# Mutating a Nanobody Against an IPExxxVDY Family Protein

The starting design is a VHH nanobody that sits on its target, an IPExxxVDY family protein from Sphingobacterium, with all three CDR loops. The structures and binding effects described here are computed, not measured, and may be mistaken.

Target sequence: MNNYKIFCLDNSELAQYEAYSKGYRSDIYVLLNGEYYHLYFYNIIRLRQDFDCEFKDYGYFSVEPNLILVKEVKLDFIEKTVQMLISDSYFDRIRPVQIPSHHVEQLQDLI

Starting nanobody sequence: DVQLVESGGGLVQPGGSLRLSCAASESIFGGYDMAWYRQGPGEQRELVAVIGYPRSRDYADSVKGRFTISRDNAKNMVYLLMSNLRPEDTAVYYCNRYRGEPWGQGTQVTVSS

In silico complex, binder last:
């Protein structure tokens, strides 16, 4: 039985619109089996932009295991994607993050 | 509470460069987007640049190609490298979480001959 929750730092309508519009969101945390996992989401258009920028500046773009590519950076896509990642045991392959207790209070339910 | 202290401002000639620093009193929570803002004389505060995790960046059109935002989460630092400075870049520059409050004192940048 997977006991999980999905959090963000800003669940306002403005934050949702901006993430969708720019195709990027880095404030998603999944609590799964007592551990927090940090994810950041891209759509393909934004990933291409950031690749071009990083390549120009540094000559490479580092693809991290917690980078998740979705069709649209929207709450329903994020939620469904996290559910699928859990069912695929994806979080067994990435490292959890430490969140200081005073920062846990800043987490907001995604939905 | 996280306190943010801006530094690195000064007087510089047009075409010059300057690097601003923003020090946090505690670890920057990695999911926060961090930003630089500026407020020129008699103007409203405006967004200059935003940086997300790990390094996704957005810029105001007026500074694209001239300014570079960066972050060092291990050192709790955010930077703004300003190049090819113009008189219209004269302002007090502030660092904060994107859409965050409250504001620090800022650091004055003056671009003048």
């Amino acid at each position: 039985m997977n006991n999980y929750k999905i959090f963000c730092l800003d669940n306002s309508e403005l934050a949702q619109y901006e993430a969708y519009s720019k195709g990027y969101r880095s404030d998603i945390y999944v609590l799964l089996n007592g551990e927090y996992y940090h994810l950041y989401f891209y759509n393909i258009i934004r990933l291409r932009q950031d690749f071009d920028c990083e390549f120009k500046d540094y000559g490479y773009f580092s693809v991290e295991p917690n980078l998740i590519l979705v069709k649209e950076v929207k709450l329903d896509f994020i939620e469904k994607t996290v559910q699928m990642l859990i069912s695929d045991s994806y979080f067994d392959r990435i490292r959890p993050v430490q969140i200081p207790s005073h920062h846990v209070e800043q987490l907001q339910d995604l939905i | 509470d996280v306190q943010l202290v801006e530094s690195g401002g000064g007087l510089v000639q047009p075409g010059g460069s300057l690097r601003l620093s923003c020090a946090a009193s505690e670890s920057i929570f990695g999911g926060y987007d961090m930003a630089w803002y500026r407020q020129g004389p008699g103007e409203q505060r405006e967004l200059v640049a935003v940086i997300g995790y790990p390094r996704s960046r957005d810029y105001a059109d007026s500074v694209k190609g001239r300014f570079t935002i960066s972050r060092d989460n291990a050192k709790n630092m955010v930077y703004l490298l300003m190049s090819n400075l113009r008189p219209e870049d004269t302002a007090v520059y502030y660092c904060n979480r994107y859409r965050g409050e409250p504001w620090g004192q800022g650091t004055q940048v003056t671009v003048s001959s």

Residues are counted in order along each chain, not by an antibody numbering scheme.

In CDR1, the nanobody's F29 packs among the target's L9, Y29, I99, H103 and L107. The backbone of G31 hydrogen-bonds to the target's Y29, Y32 packs on L9 and Q106 and hydrogen-bonds to Q106, and D33 pairs with K22. In CDR2, Y53 lies against H38 and Y40, S56 hydrogen-bonds to R46 and D50, and three charged residues form salt bridges: R55 with E54, R57 with E54 and D57, and D58 with R46. In CDR3, Y98 hydrogen-bonds to E18, while R99 forms salt bridges with D10 and E18. The interface is thus rich in charge, with a greasy patch around F29.

Each trial mutates the reference, which is the best design so far. A variant becomes the new reference only if it ranks better.

## Trial 1: R57Y

What happens when the arginine at position 57, in CDR2, becomes tyrosine? The mutation is predicted to destabilize the complex. R57 forms salt bridges with the target's E54 and D57, and its backbone hydrogen-bonds to R46. Y57 keeps the backbone bond, packs on C53 and hydrogen-bonds to E54, but both salt bridges are gone. The likely reason is charge: neutral tyrosine cannot replace arginine's pairing with two acids. The starting design remains the reference.

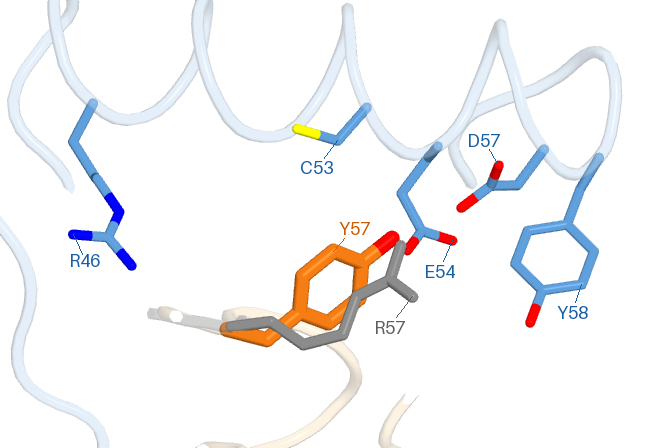
R57Y in close-up, with the old side chain in gray, the new one in orange and the target's R46, C53, E54, D57 and Y58 in blue. Throughout, dashed lines are the polar contacts of just the one model drawn; the text follows the consensus of the predictions, so the two can differ.

## Trial 2: S27N and Y32N

Can two CDR1 residues, S27 and Y32, both become asparagine? By the model, this variant is less likely to bind. S27 only grazes the target's H103, and N27 makes no lasting contact. The change at 32 is more visible: Y32 packs on L9 and Q106 and hydrogen-bonds to Q106, whereas N32 just brushes L9. Elsewhere, D33 loses its salt bridge with K22 as D58 gains one. Asparagine's smaller, non-aromatic side chain probably covers less surface at 32, though the two mutations are not separated. The reference is unchanged.

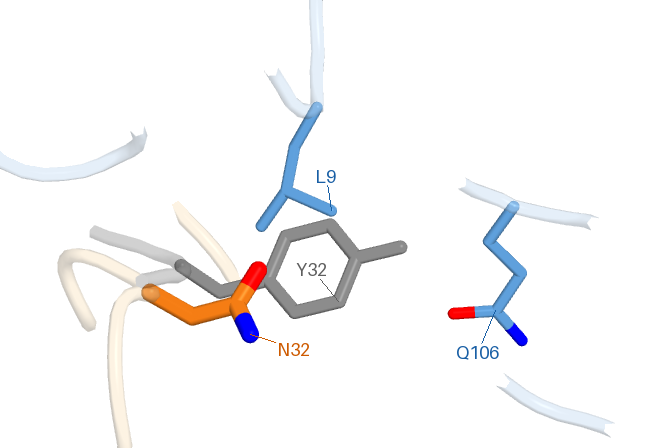
Y32N in close-up, with the target's L9 and Q106.

## Trial 3: Y53F and D58N

What if two CDR2 residues each change slightly in size, Y53 to phenylalanine and D58 to asparagine? The pair is predicted to be deleterious. In the reference, Y53 packs on the target's H38 and Y40 and its backbone hydrogen-bonds to Y24, while D58 forms a salt bridge with R46. The model gives no trustworthy placement for the variant, so its new contacts are unknown. One plausible cost is the lost charge at 58, since asparagine cannot form a salt bridge. How much Y53F contributes is unclear, and the reference stands.

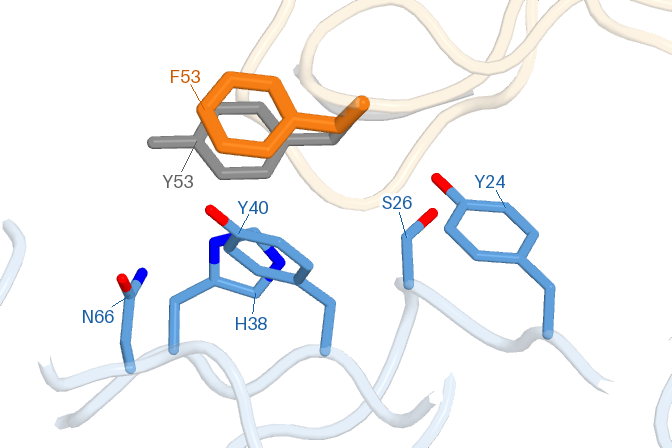
Y53F in close-up, with the target's Y24, S26, H38, Y40 and N66.

## Trial 4: Y32L and R99W

How does the complex respond when Y32 in CDR1 becomes leucine and R99 in CDR3 becomes tryptophan? Predicted affinity falls sharply. Y32 has packed on L9 and Q106 and hydrogen-bonded to Q106; R99 has paired with the target's D10 and E18 and packed on L14. No dependable pose emerges for the variant. Tryptophan is large but neutral, so the loss of both salt bridges is a reasonable suspect, although Y32L may share the blame. The starting design is still the reference.

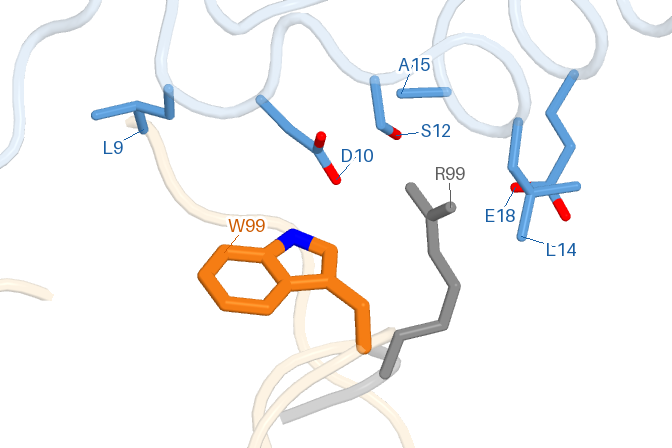
R99W, the variant laid onto the earlier design's pose, with the target's L9, D10, S12, L14, A15 and E18.

## Trial 5: R57G and R99E

Two arginines are replaced here, R57 in CDR2 by glycine and R99 in CDR3 by glutamate. Does the interface tolerate it? The model expects much weaker binding. R57 pairs with the target's E54 and D57, and R99 with D10 and E18. Glycine has no side chain to reach an acid, and glutamate would put negative charge near negative charge. Both changes look costly on those grounds, but the variant's pose is unreliable and the trial cannot divide the loss between them. The reference stays put.

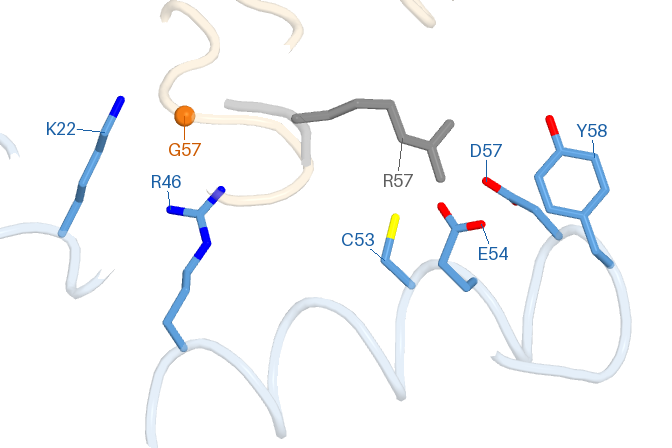
R57G, the variant laid onto the earlier design's pose, with the target's K22, R46, C53, E54, D57 and Y58.

## Trial 6: G31P and R99G

What follows from placing proline at G31 in CDR1 and glycine at R99 in CDR3? The variant is predicted to bind far more weakly. G31 contributes a backbone hydrogen bond to the target's Y29, and R99 its salt bridges with D10 and E18. Proline's rigid ring may disturb the loop, while glycine removes the charged side chain altogether. With no firm pose and two mutations at once, neither can be singled out. The reference does not change.

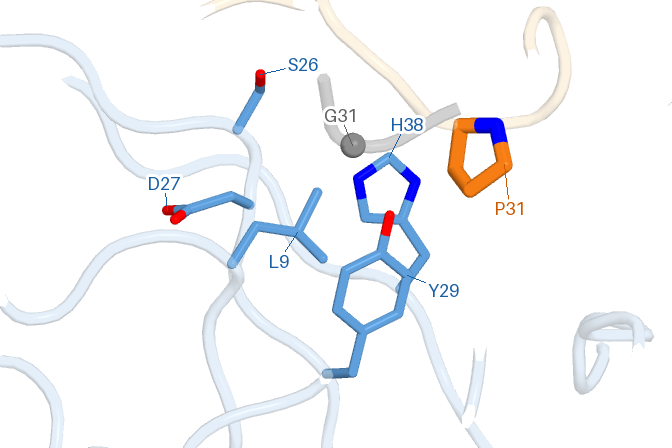
G31P in close-up, with the target's L9, S26, D27, Y29 and H38.

## Trial 7: G31Y and Y98R

Could a larger side chain at G31 in CDR1 and a positive one at Y98 in CDR3 add useful contacts? This combination is predicted to bind more weakly. Yet Y31 keeps the backbone hydrogen bond to the target's Y29, packs on V97 and Q98, and hydrogen-bonds to Q98's backbone, while R98 forms a salt bridge with E18. Against these gains, D33 loses its salt bridge with K22, R99 its packing on L14, and F29 its contact with H103. Those losses may outweigh the additions, but the contacts do not settle it. The starting design is kept.

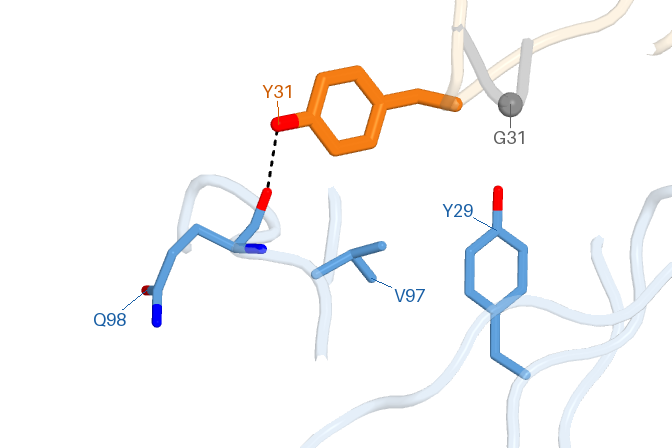
G31Y, with the old binder laid onto the new pose and the target's Y29, V97 and Q98 shown.

## Trial 8: D58L

Is a negative charge needed at position 58 in CDR2, or will leucine serve? On its own, D58L is predicted to destabilize the complex. D58 forms a salt bridge with the target's R46; L58 merely skims that residue. The probable reason is that an uncharged, greasy side chain offers arginine no partner. Here the effect belongs to one mutation alone. The reference remains as it was.

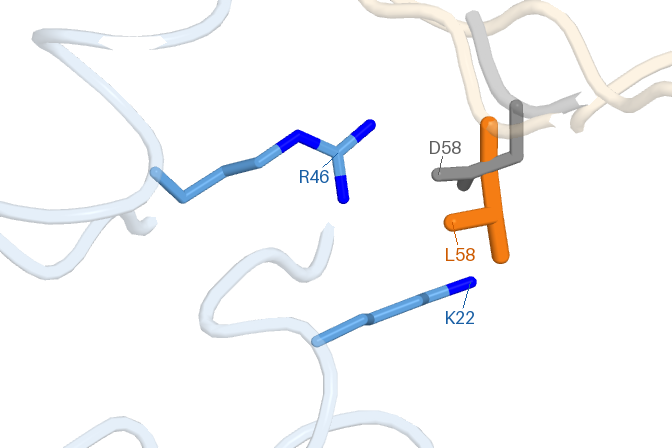
D58L in close-up, with the target's K22 and R46.

## Trial 9: G52K and R99Y

What if G52 in CDR2 becomes lysine while R99 in CDR3 becomes tyrosine? Predicted affinity falls by a large margin. G52 makes only a glancing contact with the target's Y24, whereas R99 holds D10 and E18 and packs on L14. Tyrosine cannot supply the positive charge those acids face, which probably matters, but a long lysine at 52 could also do harm. The variant's placement is too uncertain to tell. The reference is retained.

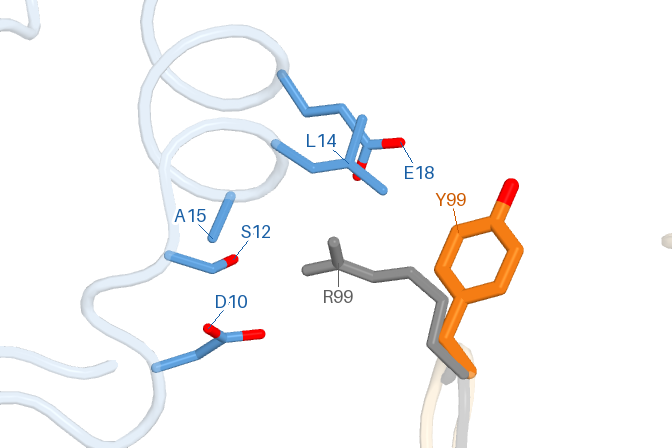
R99Y, the variant laid onto the earlier design's pose, with the target's D10, S12, L14, A15 and E18.

## Trial 10: S56V and R99N

Can S56 in CDR2 become valine at the same time as R99 in CDR3 becomes asparagine? By the model, the variant is much less likely to bind. S56 packs on the target's Y24 and hydrogen-bonds to R46 and D50; R99 makes its two salt bridges. Valine's side chain cannot hydrogen-bond, and asparagine is neutral, so each mutation plausibly gives something up. Their shares remain unknown, as does the variant's true pose. The starting design is again the reference.

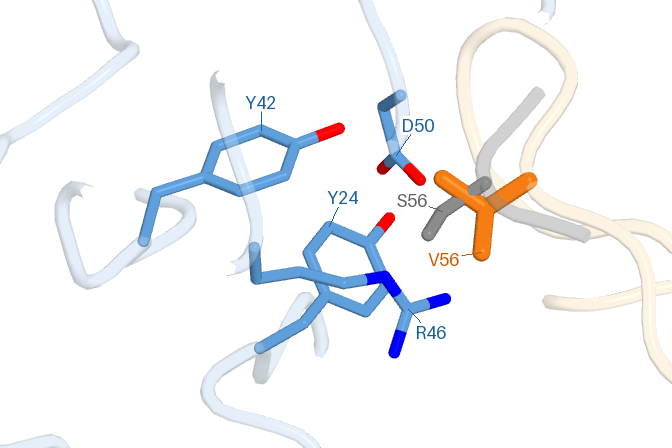
S56V in close-up, with the target's Y24, Y42, R46 and D50.

## Trial 11: G31P and Y98E

Proline goes in at G31 in CDR1, and glutamate at Y98 in CDR3. What does the model make of the pair? It is predicted to be strongly deleterious. G31 gives a backbone hydrogen bond to the target's Y29, and Y98 packs on and hydrogen-bonds to E18. A glutamate there would face another acid, so repulsion is a fair inference; proline may again strain the loop. No convincing pose is available to weigh one against the other. The reference holds.

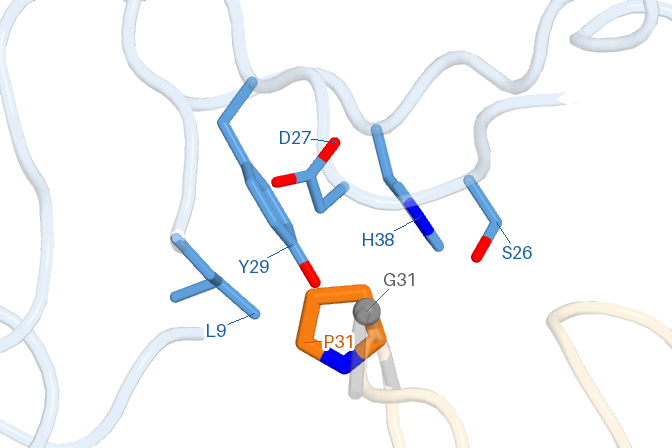
G31P, the variant laid onto the earlier design's pose, with the target's L9, S26, D27, Y29 and H38.

## Trial 12: Y53L and S56T

How do two CDR2 changes fare together, Y53 to leucine and S56 to threonine? They are predicted to destabilize the complex badly. Y53 packs on the target's H38 and Y40, and S56 hydrogen-bonds to R46 and D50. Leucine is greasy but lacks an aromatic ring, which may suit those neighbors less well. Threonine keeps a hydroxyl but is bulkier than serine. The variant's contacts cannot be read with confidence, so the loss stays shared, and the reference is unchanged.

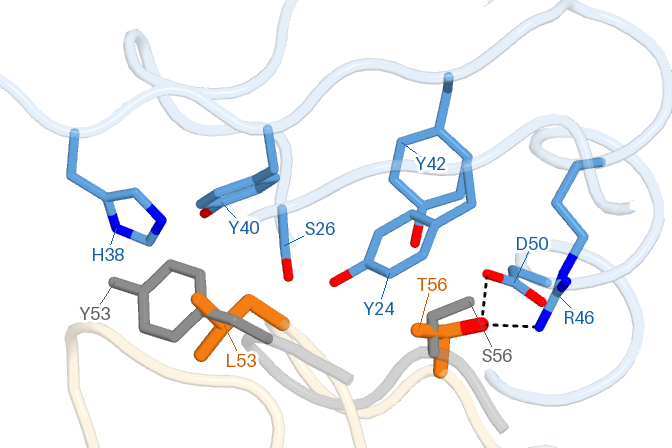
Y53L and S56T in close-up, with the target's Y24, S26, H38, Y40, Y42, R46 and D50.

## Trial 13: Y32S and Y98H

What if two tyrosines shrink, Y32 in CDR1 to serine and Y98 in CDR3 to histidine? The variant is predicted to bind more tightly. S32 barely meets the target's L9, giving up the packing and hydrogen bond that Y32 makes with Q106. H98 keeps the hydrogen bond to E18 without the packing, and D58 adds a salt bridge with K22. That extra charge pair may help, but the contacts do not show which mutation matters. Both S32 and H98 are carried into the new reference.

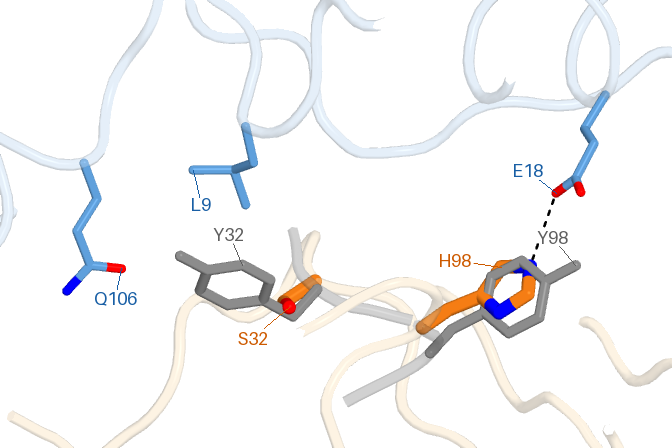
Y32S and Y98H in close-up, with the target's L9, E18 and Q106.

## Trial 14: G31P and S56T

With the new reference, can G31 in CDR1 become proline and S56 in CDR2 become threonine? Predicted affinity drops steeply. The backbone of G31 now hydrogen-bonds to both S26 and Y29 of the target, and S56 still bonds to R46 and D50. Proline's rigidity is a likely problem for a loop held through its backbone, but threonine's added bulk cannot be excluded. The variant's pose is not secure. The reference keeps S32 and H98.

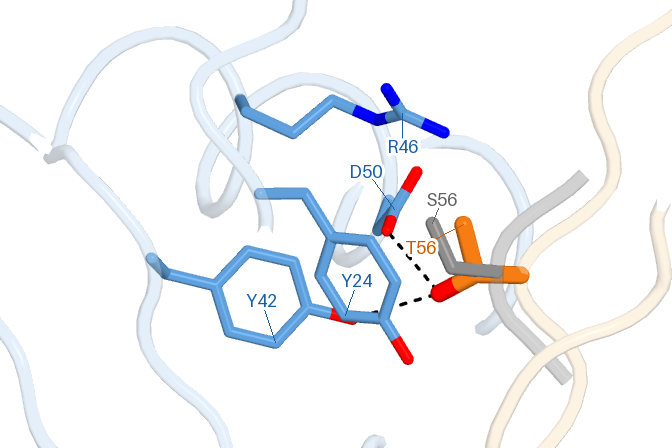
S56T in close-up, with the target's Y24, Y42, R46 and D50.

## Trial 15: F29K and G52V

Does the complex accept lysine at F29 in CDR1 together with valine at G52 in CDR2? The model predicts far weaker binding. F29 packs among the target's L9, Y29, I99, H103, Q106 and L107, while G52 only grazes Y24. Lysine's charge is poorly suited to a largely greasy patch, which is the likelier explanation, though valine at 52 is untested alone. No sound placement is found for either residue. The reference stays the same.

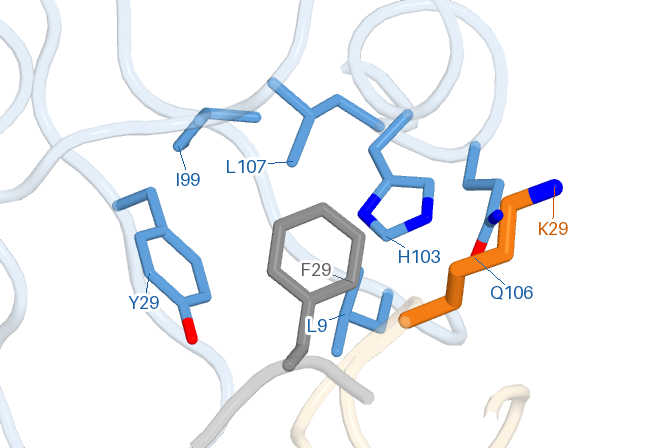
F29K, the variant laid onto the earlier design's pose, with the target's L9, Y29, I99, H103, Q106 and L107.

## Trial 16: S32Y

What does restoring tyrosine at position 32 in CDR1 do, with H98 still in place? It is predicted to be neutral. Y32 regains its packing on L9 and Q106 and its hydrogen bond to Q106, while E26 loses a hydrogen bond to the target's H102. These changes may offset each other. The result also clarifies an earlier one: this variant differs from the starting design only by Y98H, yet ranks level with the reference, so Y98H appears to carry that gain. S32 remains in the reference.

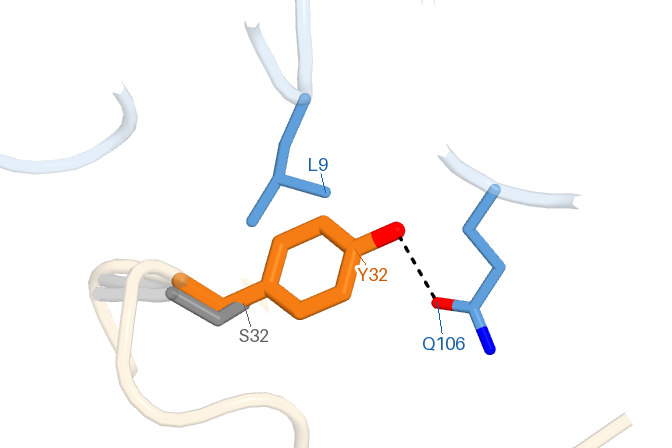
S32Y in close-up, with the target's L9 and Q106.

## Trial 17: F29M and S32Y

What if that same S32Y is joined by F29M, also in CDR1? The pair is predicted to be beneficial. M29 still packs on the target's L9, Y29, I99, H103 and Q106, losing only L107, and Y32 recovers its contacts with L9 and Q106. Since S32Y alone is neutral, F29M probably supplies the gain, at least beside Y32. Methionine is greasy and flexible, which fits the patch, though the contacts do not show why it surpasses phenylalanine. M29 and Y32 join H98 in the reference.

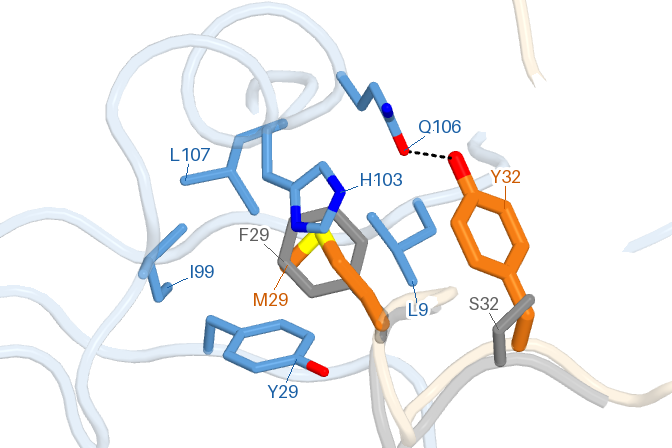
F29M and S32Y in close-up, with the target's L9, Y29, I99, H103, Q106 and L107.

## Trial 18: D33E

Would a longer acid at position 33 in CDR1 serve better than aspartate? D33E is predicted to stabilize the complex. E33 keeps the salt bridge with the target's K22 but gives up the hydrogen bond to S26, and Y53 gains a hydrogen bond to E64. The preserved charge pair and that new bond plausibly account for the improvement. E33 enters the reference alongside M29, Y32 and H98.

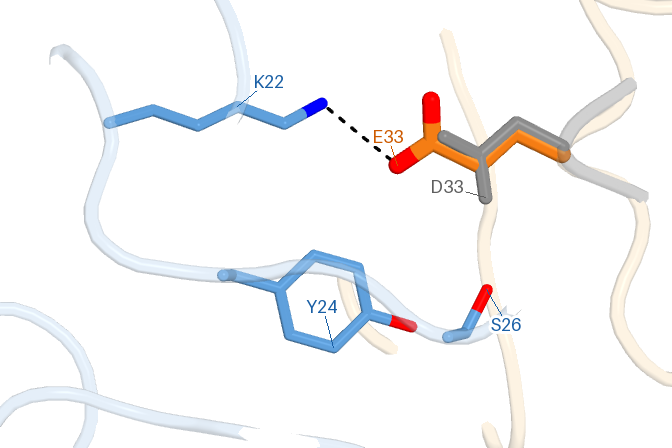
D33E in close-up, with the target's K22, Y24 and S26.

## The best design

The best design carries F29M, D33E and Y98H relative to the start, with Y32 back in its original form. It is predicted to bind far more tightly than the starting nanobody, and its modelled interface is confident.

Final nanobody sequence: DVQLVESGGGLVQPGGSLRLSCAASESIMGGYEMAWYRQGPGEQRELVAVIGYPRSRDYADSVKGRFTISRDNAKNMVYLLMSNLRPEDTAVYYCNRHRGEPWGQGTQVTVSS

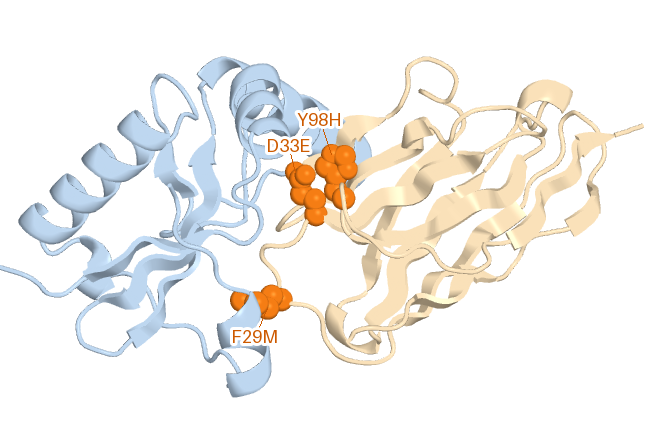
The whole final complex, with the target in pale blue, the binder in pale orange and the side chains that differ from the start as orange spheres.

## What this target wants from a binder

The predictions favor matching the target's charges. Position 58 should stay acidic to meet R46 and K22; leucine alone weakens predicted binding there. Position 33 also calls for an acid facing K22, with glutamate preferred to aspartate. Position 57 favors arginine, opposite E54 and D57, over tyrosine. At 99, every replacement of arginine comes with a large predicted loss, but always beside another mutation, so keeping that positive charge near D10 and E18 is prudent rather than proven.

Position 29 needs a greasy side chain, and methionine looks better than phenylalanine; lysine is best avoided, though it was tried only in a pair. Position 98 favors histidine, which hydrogen-bonds to E18. Arginine and glutamate fare worse there, again in pairs. Position 32 is more forgiving: serine and tyrosine rank alike when H98 is present.

Glycine at 31 is worth keeping, since proline accompanies a large loss with each of three partners, and tyrosine brings no benefit in its pair. Tyrosine at 53 and serine at 56 also merit caution, because their changes were never isolated. Finally, more contacts do not guarantee tighter predicted binding: the tyrosine at 31 and arginine at 98 add several, yet that variant ranks worse.